# Edits to a 78-residue minibinder against a cyanobacterial nucleotidyltransferase domain

## Sequences and site

The target is a nucleotidyltransferase domain-containing protein from Cyanophyceae: MKSLQSLSQLPISNTLEACKTVLVSHYGQRLKGLILFGSAARQEMTDASDIDLLAVLPSKLDHVQELSTLVDLIYPLELEATHWISIKPAAQDEFEAGSTQLYRNIQKEGIHLL

The minibinder that serves as the first parent sequence is: MKSLEEALFELVEKLLEIVEKSKPKNSKSFSFLYHKMYNILEYFEDIYELLSDDGKTFKKFEKLLIKPVDKFIEKEKQ

Predicted starting complex, target first:
């Protein structure tokens, strides 16, 4: 499993560290995982690419409330970053089960930041 | 307990407040709002199969979110 420290050579590493700090501060132990995925995780990032993040949270997820919380936490970092930040919550049980193709792809390619 | 419709409306209002408060001096606030709205759409498309309501959440999301975003974008282009 790759850690954030092993990613220090990425041009987006400062943005990822800042996101991790904010999310850990807010969620504490409820943050069961934080995973970089998409083109950044595949090392195929372009100037137009998003930074794609999955925040794994305890099951019984309030989808809209957690989206709202994630936007509040991340938007100040996103406005200063060089790439848009697309952050999604995931219920831990559904992510671990690989319930969607997206979650299965993230399990194969994702880089764990937590 | 809030309905899904009320929760989605509040999320849209939050995004509009962020745009107004953040006021980047160029098109970034417009791009931010557009990008966030489509991130939300993508999220519900990604989890569509996990929702037990036969797509009703996704259809409500499209109606409540896409229309206001489209109107906002048209207004900003003028």
């Amino acid at each position: 499993m790759k850690s954030l420290q092993s990613l220090s050579q990425l041009p987006i590493s400062n943005t990822l560290e800042a996101c991790k700090t904010v999310l850990v501060s807010h969620y504490g132990q409820r943050l069961k995982g934080l995973i970089l995925f998409g083109s950044a995780a595949r090392q195929e990032m372009t100037d137009a690419s998003d930074i794609d993040l999955l925040a794994v949270l305890p099951s019984k997820l309030d989808h809209v409330q957690e989206l709202s919380t994630l936007v509040d936490l991340i938007y100040p970092l996103e406005l200063e970053a060089t790439h848009w930040i697309s952050i999604k919550p995931a219920a831990q049980d559904e992510f671990e089960a690989g319930s969607t193709q997206l979650y299965r792809n993230i399990q194969k390619e994702g880089i764990h930041l937590l | 307990m809030k309905s899904l419709e009320e929760a989605l409306f509040e999320l849209v209002e939050k995004l509009l407040e962020i745009v107004e408060k953040s006021k980047p001096k160029n098109s970034k606030s417009f791009s931010f709002l557009y990008h966030k709205m489509y991130n939300i759409l993508e999220y519900f498309e990604d989890i569509y199969e996990l929702l037990s309501d036969d797509g009703k959440t996704f259809k409500k999301f499209e109606k409540l979110l896409i229309k206001p975003v489209d109107k906002f974008i048209e207004k900003e282009k003028q």

Every structure and every binding outcome below is a computer prediction; none has been measured.

The modelled site on the target combines a helix (His63 to Tyr75), a strand (Ile85 to Pro89), and nearby residues including Asp50, Glu78, Leu79, Trp84, Thr100 and Leu102. It is mostly greasy, with charges at Asp50, Asp72, Glu78 and Lys88. Two binder helices cover it. Helix 1 sets Ala7, Leu8, Leu11, Leu15 and Ile18 along the target helix. Helix 2 runs from Lys28 to Ile47, with Phe32, Tyr43 and Phe44 among its larger contacts. Each design below edits the parent sequence, the best design so far.

## Tyrosine for Leu8, lysine for Tyr43

This design places tyrosine in place of Leu8 and lysine in place of Tyr43. It is predicted to strongly destabilize the complex, so the parent sequence stays. In the parent, Leu8 touches target Val64, while Tyr43 hydrogen-bonds to target His63 and lies against Leu67, Lys88 and Pro89. The model finds no reliable placement for the edited binder. Lysine probably suits this spot poorly because it brings a positive charge near target Lys88.

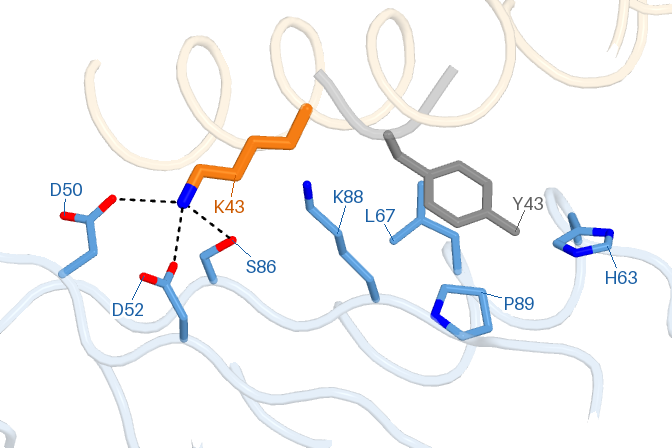
Lysine in place of Tyr43, with the old side chain gray, the new one orange and target residues, including His63, Leu67, Lys88 and Pro89, blue. Dashes in these pictures mark polar contacts in a single prediction; the description keeps to bonds found in a majority of the models.

## Glutamine for Lys36, asparagine for Tyr43, phenylalanine for Asp46

Glutamine replaces Lys36, asparagine replaces Tyr43 and phenylalanine replaces Asp46, all on helix 2. By the model, the design is far less likely to bind, and the parent sequence is kept. Lys36 had paired with target Glu78, and Asp46 with target Lys88. The edits remove both charges, along with the aromatic ring of Tyr43, which likely costs the interface much of its hold. No dependable pose remains to show which loss matters most.

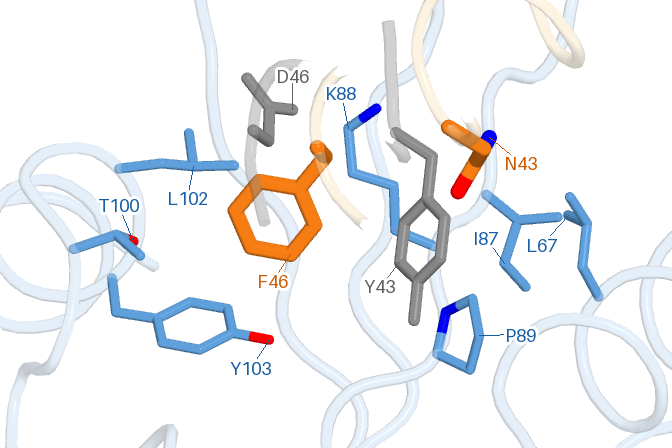
Asparagine in place of Tyr43 and phenylalanine in place of Asp46, near target Leu67, Lys88, Pro89 and Leu102.

## Alanine for Leu4, methionine for Glu42, tyrosine for Leu50

Here alanine takes the place of Leu4, methionine that of Glu42 and tyrosine that of Leu50. The model expects a less stable complex, and the parent sequence remains. Glu42 had formed a salt bridge with target Lys88, which uncharged methionine cannot make. Tyr50 keeps target Thr100 but loses Glu94. The binder also shifts, and Ala7, Leu8 and Leu11 all leave target Val64. The three edits cannot be separated.

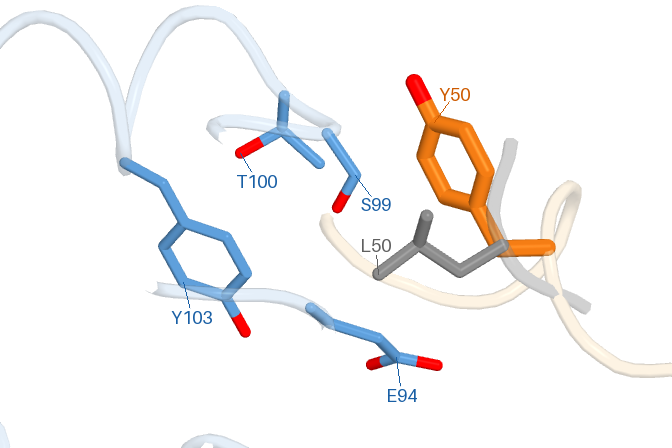
Tyrosine in place of Leu50, near target Glu94, Ser99, Thr100 and Tyr103.

## Aspartate for Leu8, isoleucine for Tyr43

Aspartate in place of Leu8 is combined with isoleucine in place of Tyr43. The complex is predicted to be strongly destabilized, leaving the parent sequence unchanged. Leu8 sits beside target Val64, where a charged aspartate is probably a poor match. Isoleucine is greasy like part of its surroundings, but it cannot supply the hydrogen bond that Tyr43 makes to target His63. The binder has no trustworthy placement.

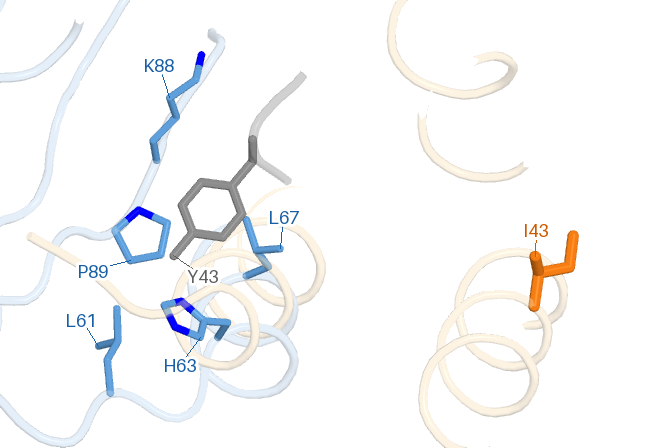
Isoleucine in place of Tyr43, laid onto the earlier design's pose, near target Leu61, His63, Leu67, Lys88 and Pro89.

## Isoleucine for Ser22, arginine for Lys36, arginine for Leu50

The edits are isoleucine in place of Ser22, arginine in place of Lys36 and arginine in place of Leu50. This design is less likely to bind, by the model, and is not carried forward. Arg50 does gain a salt bridge with target Glu94. Arg36, however, pairs with target Asp72 instead of Glu78, and the whole binder moves, taking helix 1 off target Val64. The new charge pair probably does not repay that lost greasy contact.

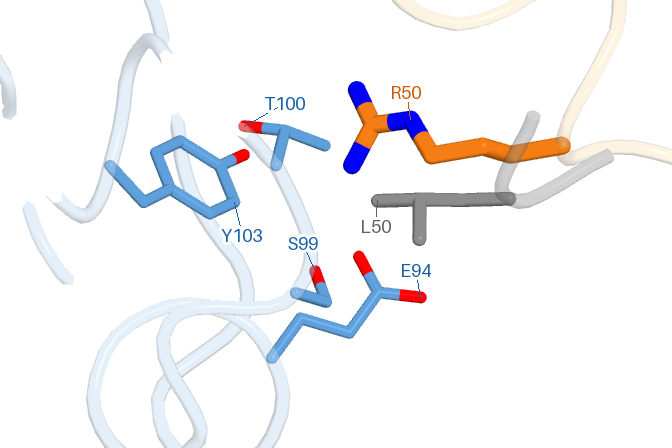
Arginine in place of Leu50, near target Glu94, Ser99, Thr100 and Tyr103.

## Valine for Leu11, phenylalanine for Leu15, arginine for Glu49

Valine replaces Leu11, phenylalanine replaces Leu15 and arginine replaces Glu49. A strong destabilization is predicted, and the parent sequence stands. Leu11 covers target Val64 and Ser68, and Leu15 meets target Val71; Glu49 lies in a loop at the edge. One helix 1 side chain becomes smaller and the other larger, which may disturb the fit there. With no reliable pose, the contacts cannot confirm this.

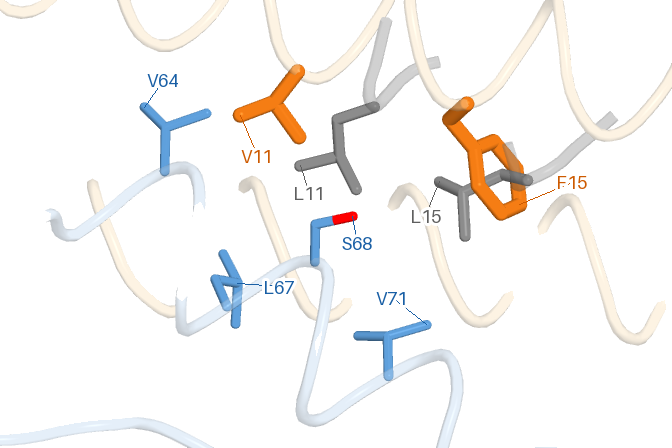
Valine in place of Leu11 and phenylalanine in place of Leu15, near target Val64, Leu67, Ser68 and Val71.

## Isoleucine for Leu8, tyrosine for Asn39

Isoleucine goes in place of Leu8 and tyrosine in place of Asn39. The model sees essentially no change in stability, so the parent sequence is retained. Asn39 touches only target Ser86. Tyr39 reaches Leu67 and Ile87 as well, and hydrogen-bonds to the backbone of Ile87. Against that, Ile8 has only a slight contact with target Val64, and Lys28 leaves target Leu79. These gains and losses may roughly cancel.

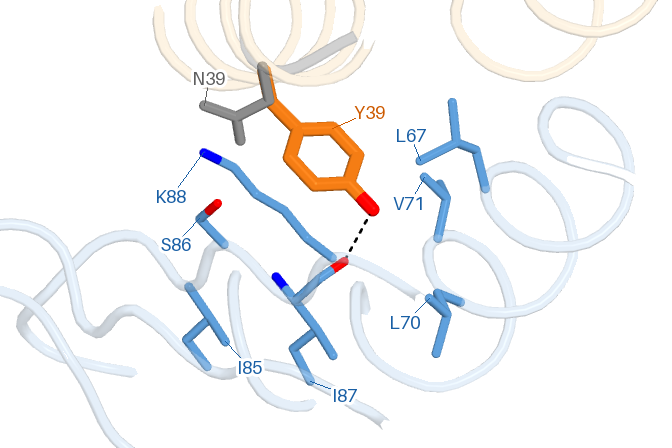
Tyrosine in place of Asn39, near target Leu67, Val71, Ser86 and Ile87.

## Alanine for Ile18, glutamate for Phe44, glutamate for Asp46

This design carries alanine in place of Ile18, glutamate in place of Phe44 and glutamate in place of Asp46. It is far less likely to bind, by the model, and the parent sequence holds. Phe44 lies among target His63, Val64 and Leu67, so a negative charge there is probably unfavorable. Alanine is also too short to fill the place of Ile18 against target Tyr75. The predicted pose is unreliable.

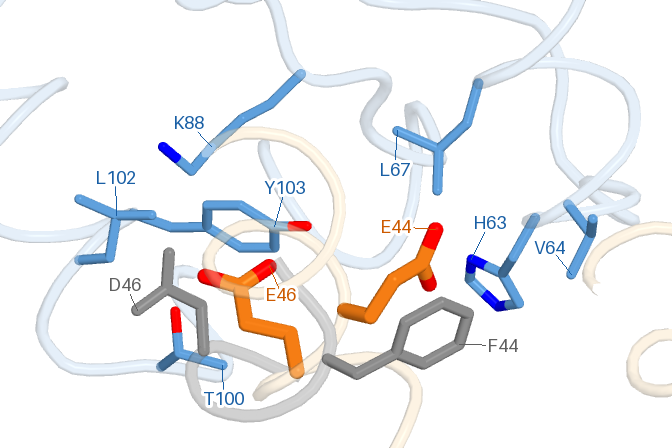
Glutamate in place of Asp46 and of Phe44, laid onto the earlier design's pose, near target His63, Val64, Leu67, Lys88 and Leu102.

## Valine for Leu15, methionine for Ile18, lysine for Leu51

Valine stands in place of Leu15, methionine in place of Ile18 and lysine in place of Leu51. The design is predicted to stabilize the complex and becomes the parent sequence. Met18 touches target Val71 as well as Tyr75, whereas Val15 keeps only a faint contact with Val71. The longer methionine may take over that greasy surface. Ser22 also gains a hydrogen bond to target Tyr75. Lys51 has no lasting target contact, and the edits' shares remain unknown.

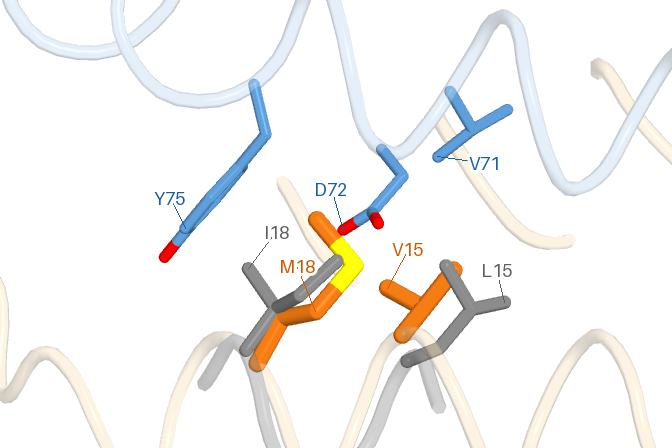
Methionine in place of Ile18 and valine in place of Leu15, near target Val71, Asp72 and Tyr75.

## Glutamine for Ala7, arginine for Lys28

Glutamine in place of Ala7 joins arginine in place of Lys28. By the model, this design is more likely to bind, and it becomes the parent sequence. Gln7 still touches target Val64. Lys28 had only grazed target Trp84; Arg28 lies against it and hydrogen-bonds to the backbone of Glu78, Leu79 and Ala81. Arginine's larger polar group likely helps, even though Lys14 loses its salt bridge with target Asp72.

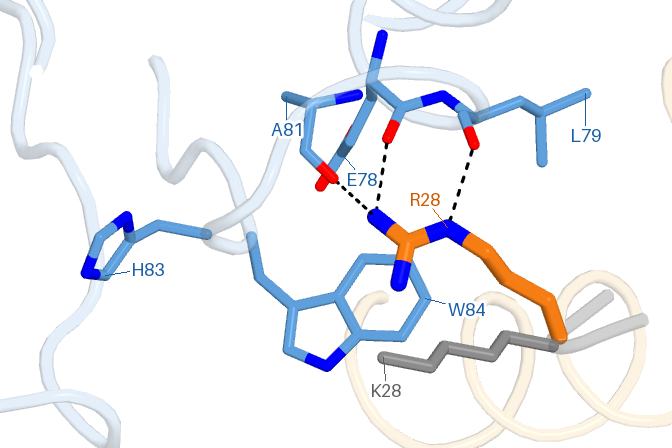
Arginine in place of Lys28, with the old binder laid onto the new pose, near target Glu78, Leu79, Ala81 and Trp84.

## Phenylalanine for Gln7, histidine for Lys36, tryptophan for Phe44

Phenylalanine replaces Gln7, histidine replaces Lys36 and tryptophan replaces Phe44. The complex is predicted to be much less stable, and the parent sequence stays. Lys36 forms a salt bridge with target Glu78 and a hydrogen bond to the backbone of Ile85. Histidine is shorter and often uncharged, so it probably replaces lysine poorly. Tryptophan is also bulkier than the phenylalanine beside target His63. No firm pose separates these effects.

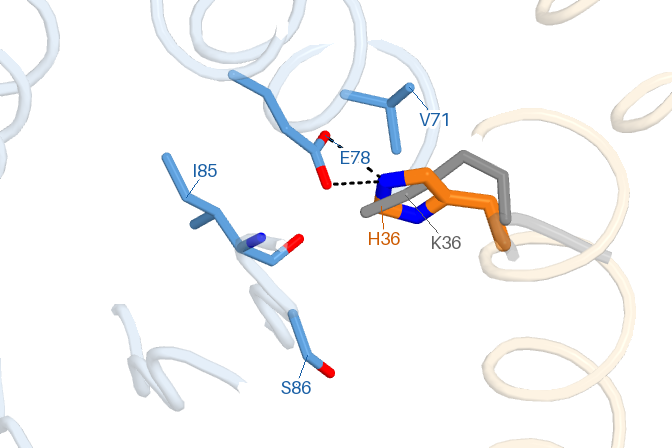
Histidine in place of Lys36, near target Val71, Glu78, Ile85 and Ser86.

## Asparagine for Glu13, tyrosine for Asn39, valine for Asp46

The edits are asparagine in place of Glu13, tyrosine in place of Asn39 and valine in place of Asp46. The model predicts a large stabilization, and this design becomes the parent sequence. Tyr39 spreads over target Leu67, Val71, Ser86 and Ile87 and hydrogen-bonds to the backbone of Ile87. Val46 gives up the salt bridge with target Lys88 but touches Thr100 and Leu102. Added greasy contact probably contributes. Residue 13 does not touch the target, before or after.

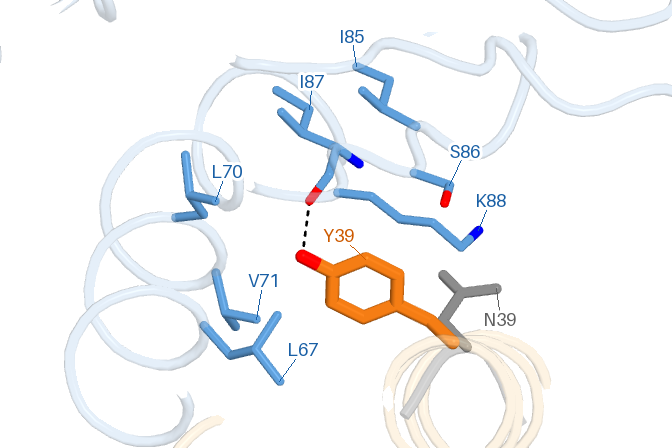
Tyrosine in place of Asn39, near target Leu67, Val71, Ser86 and Ile87.

## Isoleucine for Leu11, tyrosine for Phe32, aspartate for Glu42

Isoleucine is placed for Leu11, tyrosine for Phe32 and aspartate for Glu42. This strongly destabilizes the complex, by prediction, and the parent sequence is unchanged. Ile11 keeps target Val64 but loses Leu67 and Ser68. Tyr32 touches the same target residues as Phe32 did: Tyr75, Glu78 and Trp84. Asp42, like Glu42, only grazes Lys88. These modest contact changes do not account for so large a drop.

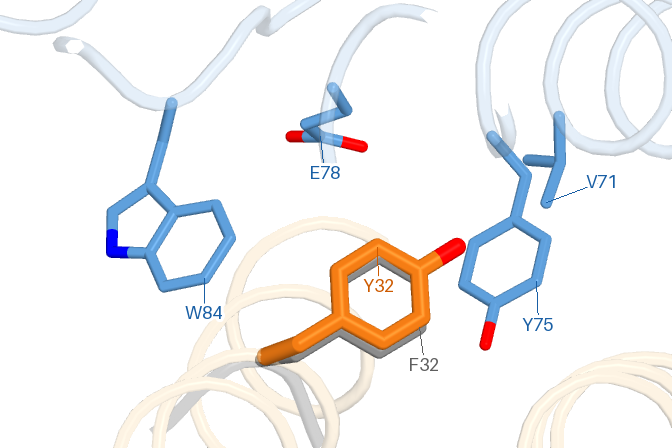
Tyrosine in place of Phe32, near target Val71, Tyr75, Glu78 and Trp84.

## Methionine for Pro24, alanine for Tyr43

Methionine takes the place of Pro24 and alanine that of Tyr43. The design is far less likely to bind, by the model, and the parent sequence remains. Met24 gains contact with target Tyr75. Ala43 still touches Leu67 and Lys88 but loses His63, including its hydrogen bond, and Pro89. Alanine is probably too small for this position, though the loop edit may share the blame.

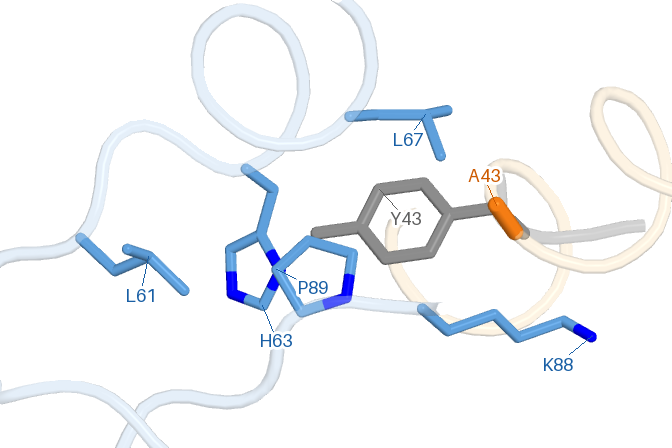
Alanine in place of Tyr43, near target Leu61, His63, Leu67, Lys88 and Pro89.

## Methionine for Gln7, tryptophan for Glu10, phenylalanine for Tyr39

Methionine replaces Gln7, tryptophan replaces Glu10 and phenylalanine replaces Tyr39. A strong destabilization is predicted, so the parent sequence is kept. Phenylalanine retains an aromatic ring but lacks the hydroxyl group, and so cannot make the side-chain hydrogen bond of Tyr39 to the backbone of target Ile87. That may matter, but two helix 1 residues beside target Val64 change as well, and no pose is reliable.

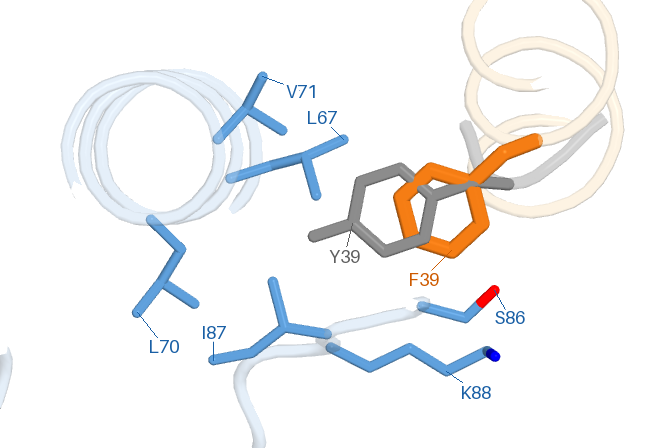
Phenylalanine in place of Tyr39, near target Leu67, Val71, Ser86 and Ile87.

## Aspartate for Ser31, histidine for Phe72

Aspartate stands in place of Ser31 and histidine in place of Phe72. The model rates the complex as much less stable, and the parent sequence stays. Asp31 makes fuller contact with target Trp84 than Ser31 did. Residue 72, on helix 3, touches no target residue in either design. Glu10 leaves target Val64 and Leu11 leaves Leu67, but the contacts do not explain the size of the loss.

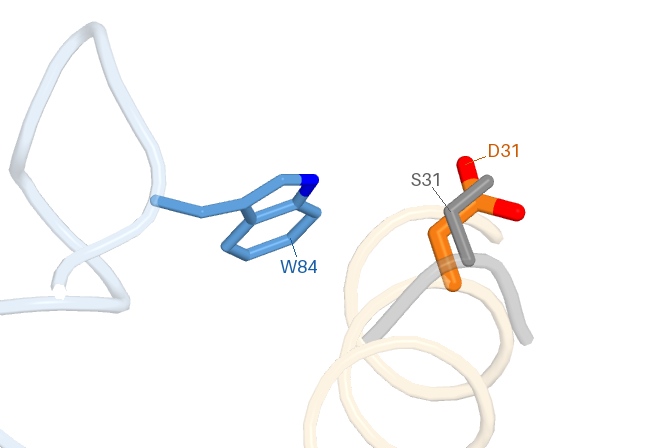
Aspartate in place of Ser31, near target Trp84.

## The final sequence

The best design overall is the one that gained Asn13, Tyr39 and Val46, predicted to bind far better than the starting sequence: MKSLEEQLFELVNKVLEMVEKSKPKNSRSFSFLYHKMYYILEYFEVIYELKSDDGKTFKKFEKLLIKPVDKFIEKEKQ

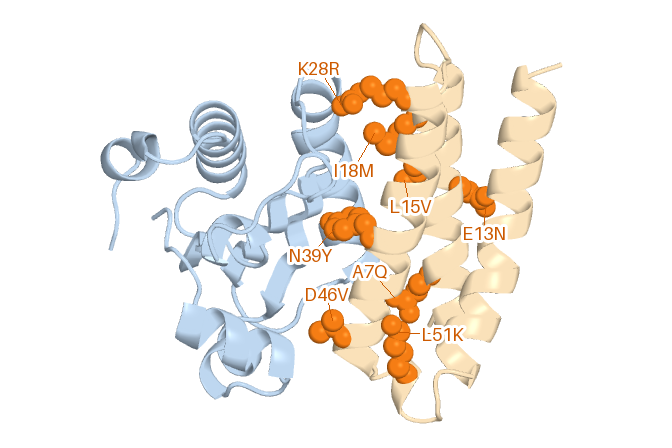
The whole final complex, with the target pale blue, the binder pale orange and the side chains that differ from the start shown as orange spheres.

## What this target wants from a binder

The predictions favor a two-helix grip on the target. On helix 1, they favor leucine at position 11 and methionine at 18, facing the greasy line from target Val64 to Tyr75. Valine is accepted at 15 and glutamine at 7.

On helix 2, position 28 suits arginine, which can reach backbone groups near target Trp84. Position 36 favors lysine, facing target Glu78; every replacement tried there comes in a weaker design. Position 39 favors tyrosine, although its benefit appears only alongside certain other edits. Tyrosine at 43 and phenylalanine at 44 are best kept, since designs that change either one fare far worse. Valine does well at 46, near target Thr100 and Leu102, while phenylalanine and glutamate there appear only in failing combinations.

The predictions advise against placing charge beside target Val64 or His63, shrinking the aromatic residue at 43, and trading helix 1 contact for a salt bridge at the edge. Because edits arrive together, these are leanings for single positions, not proof.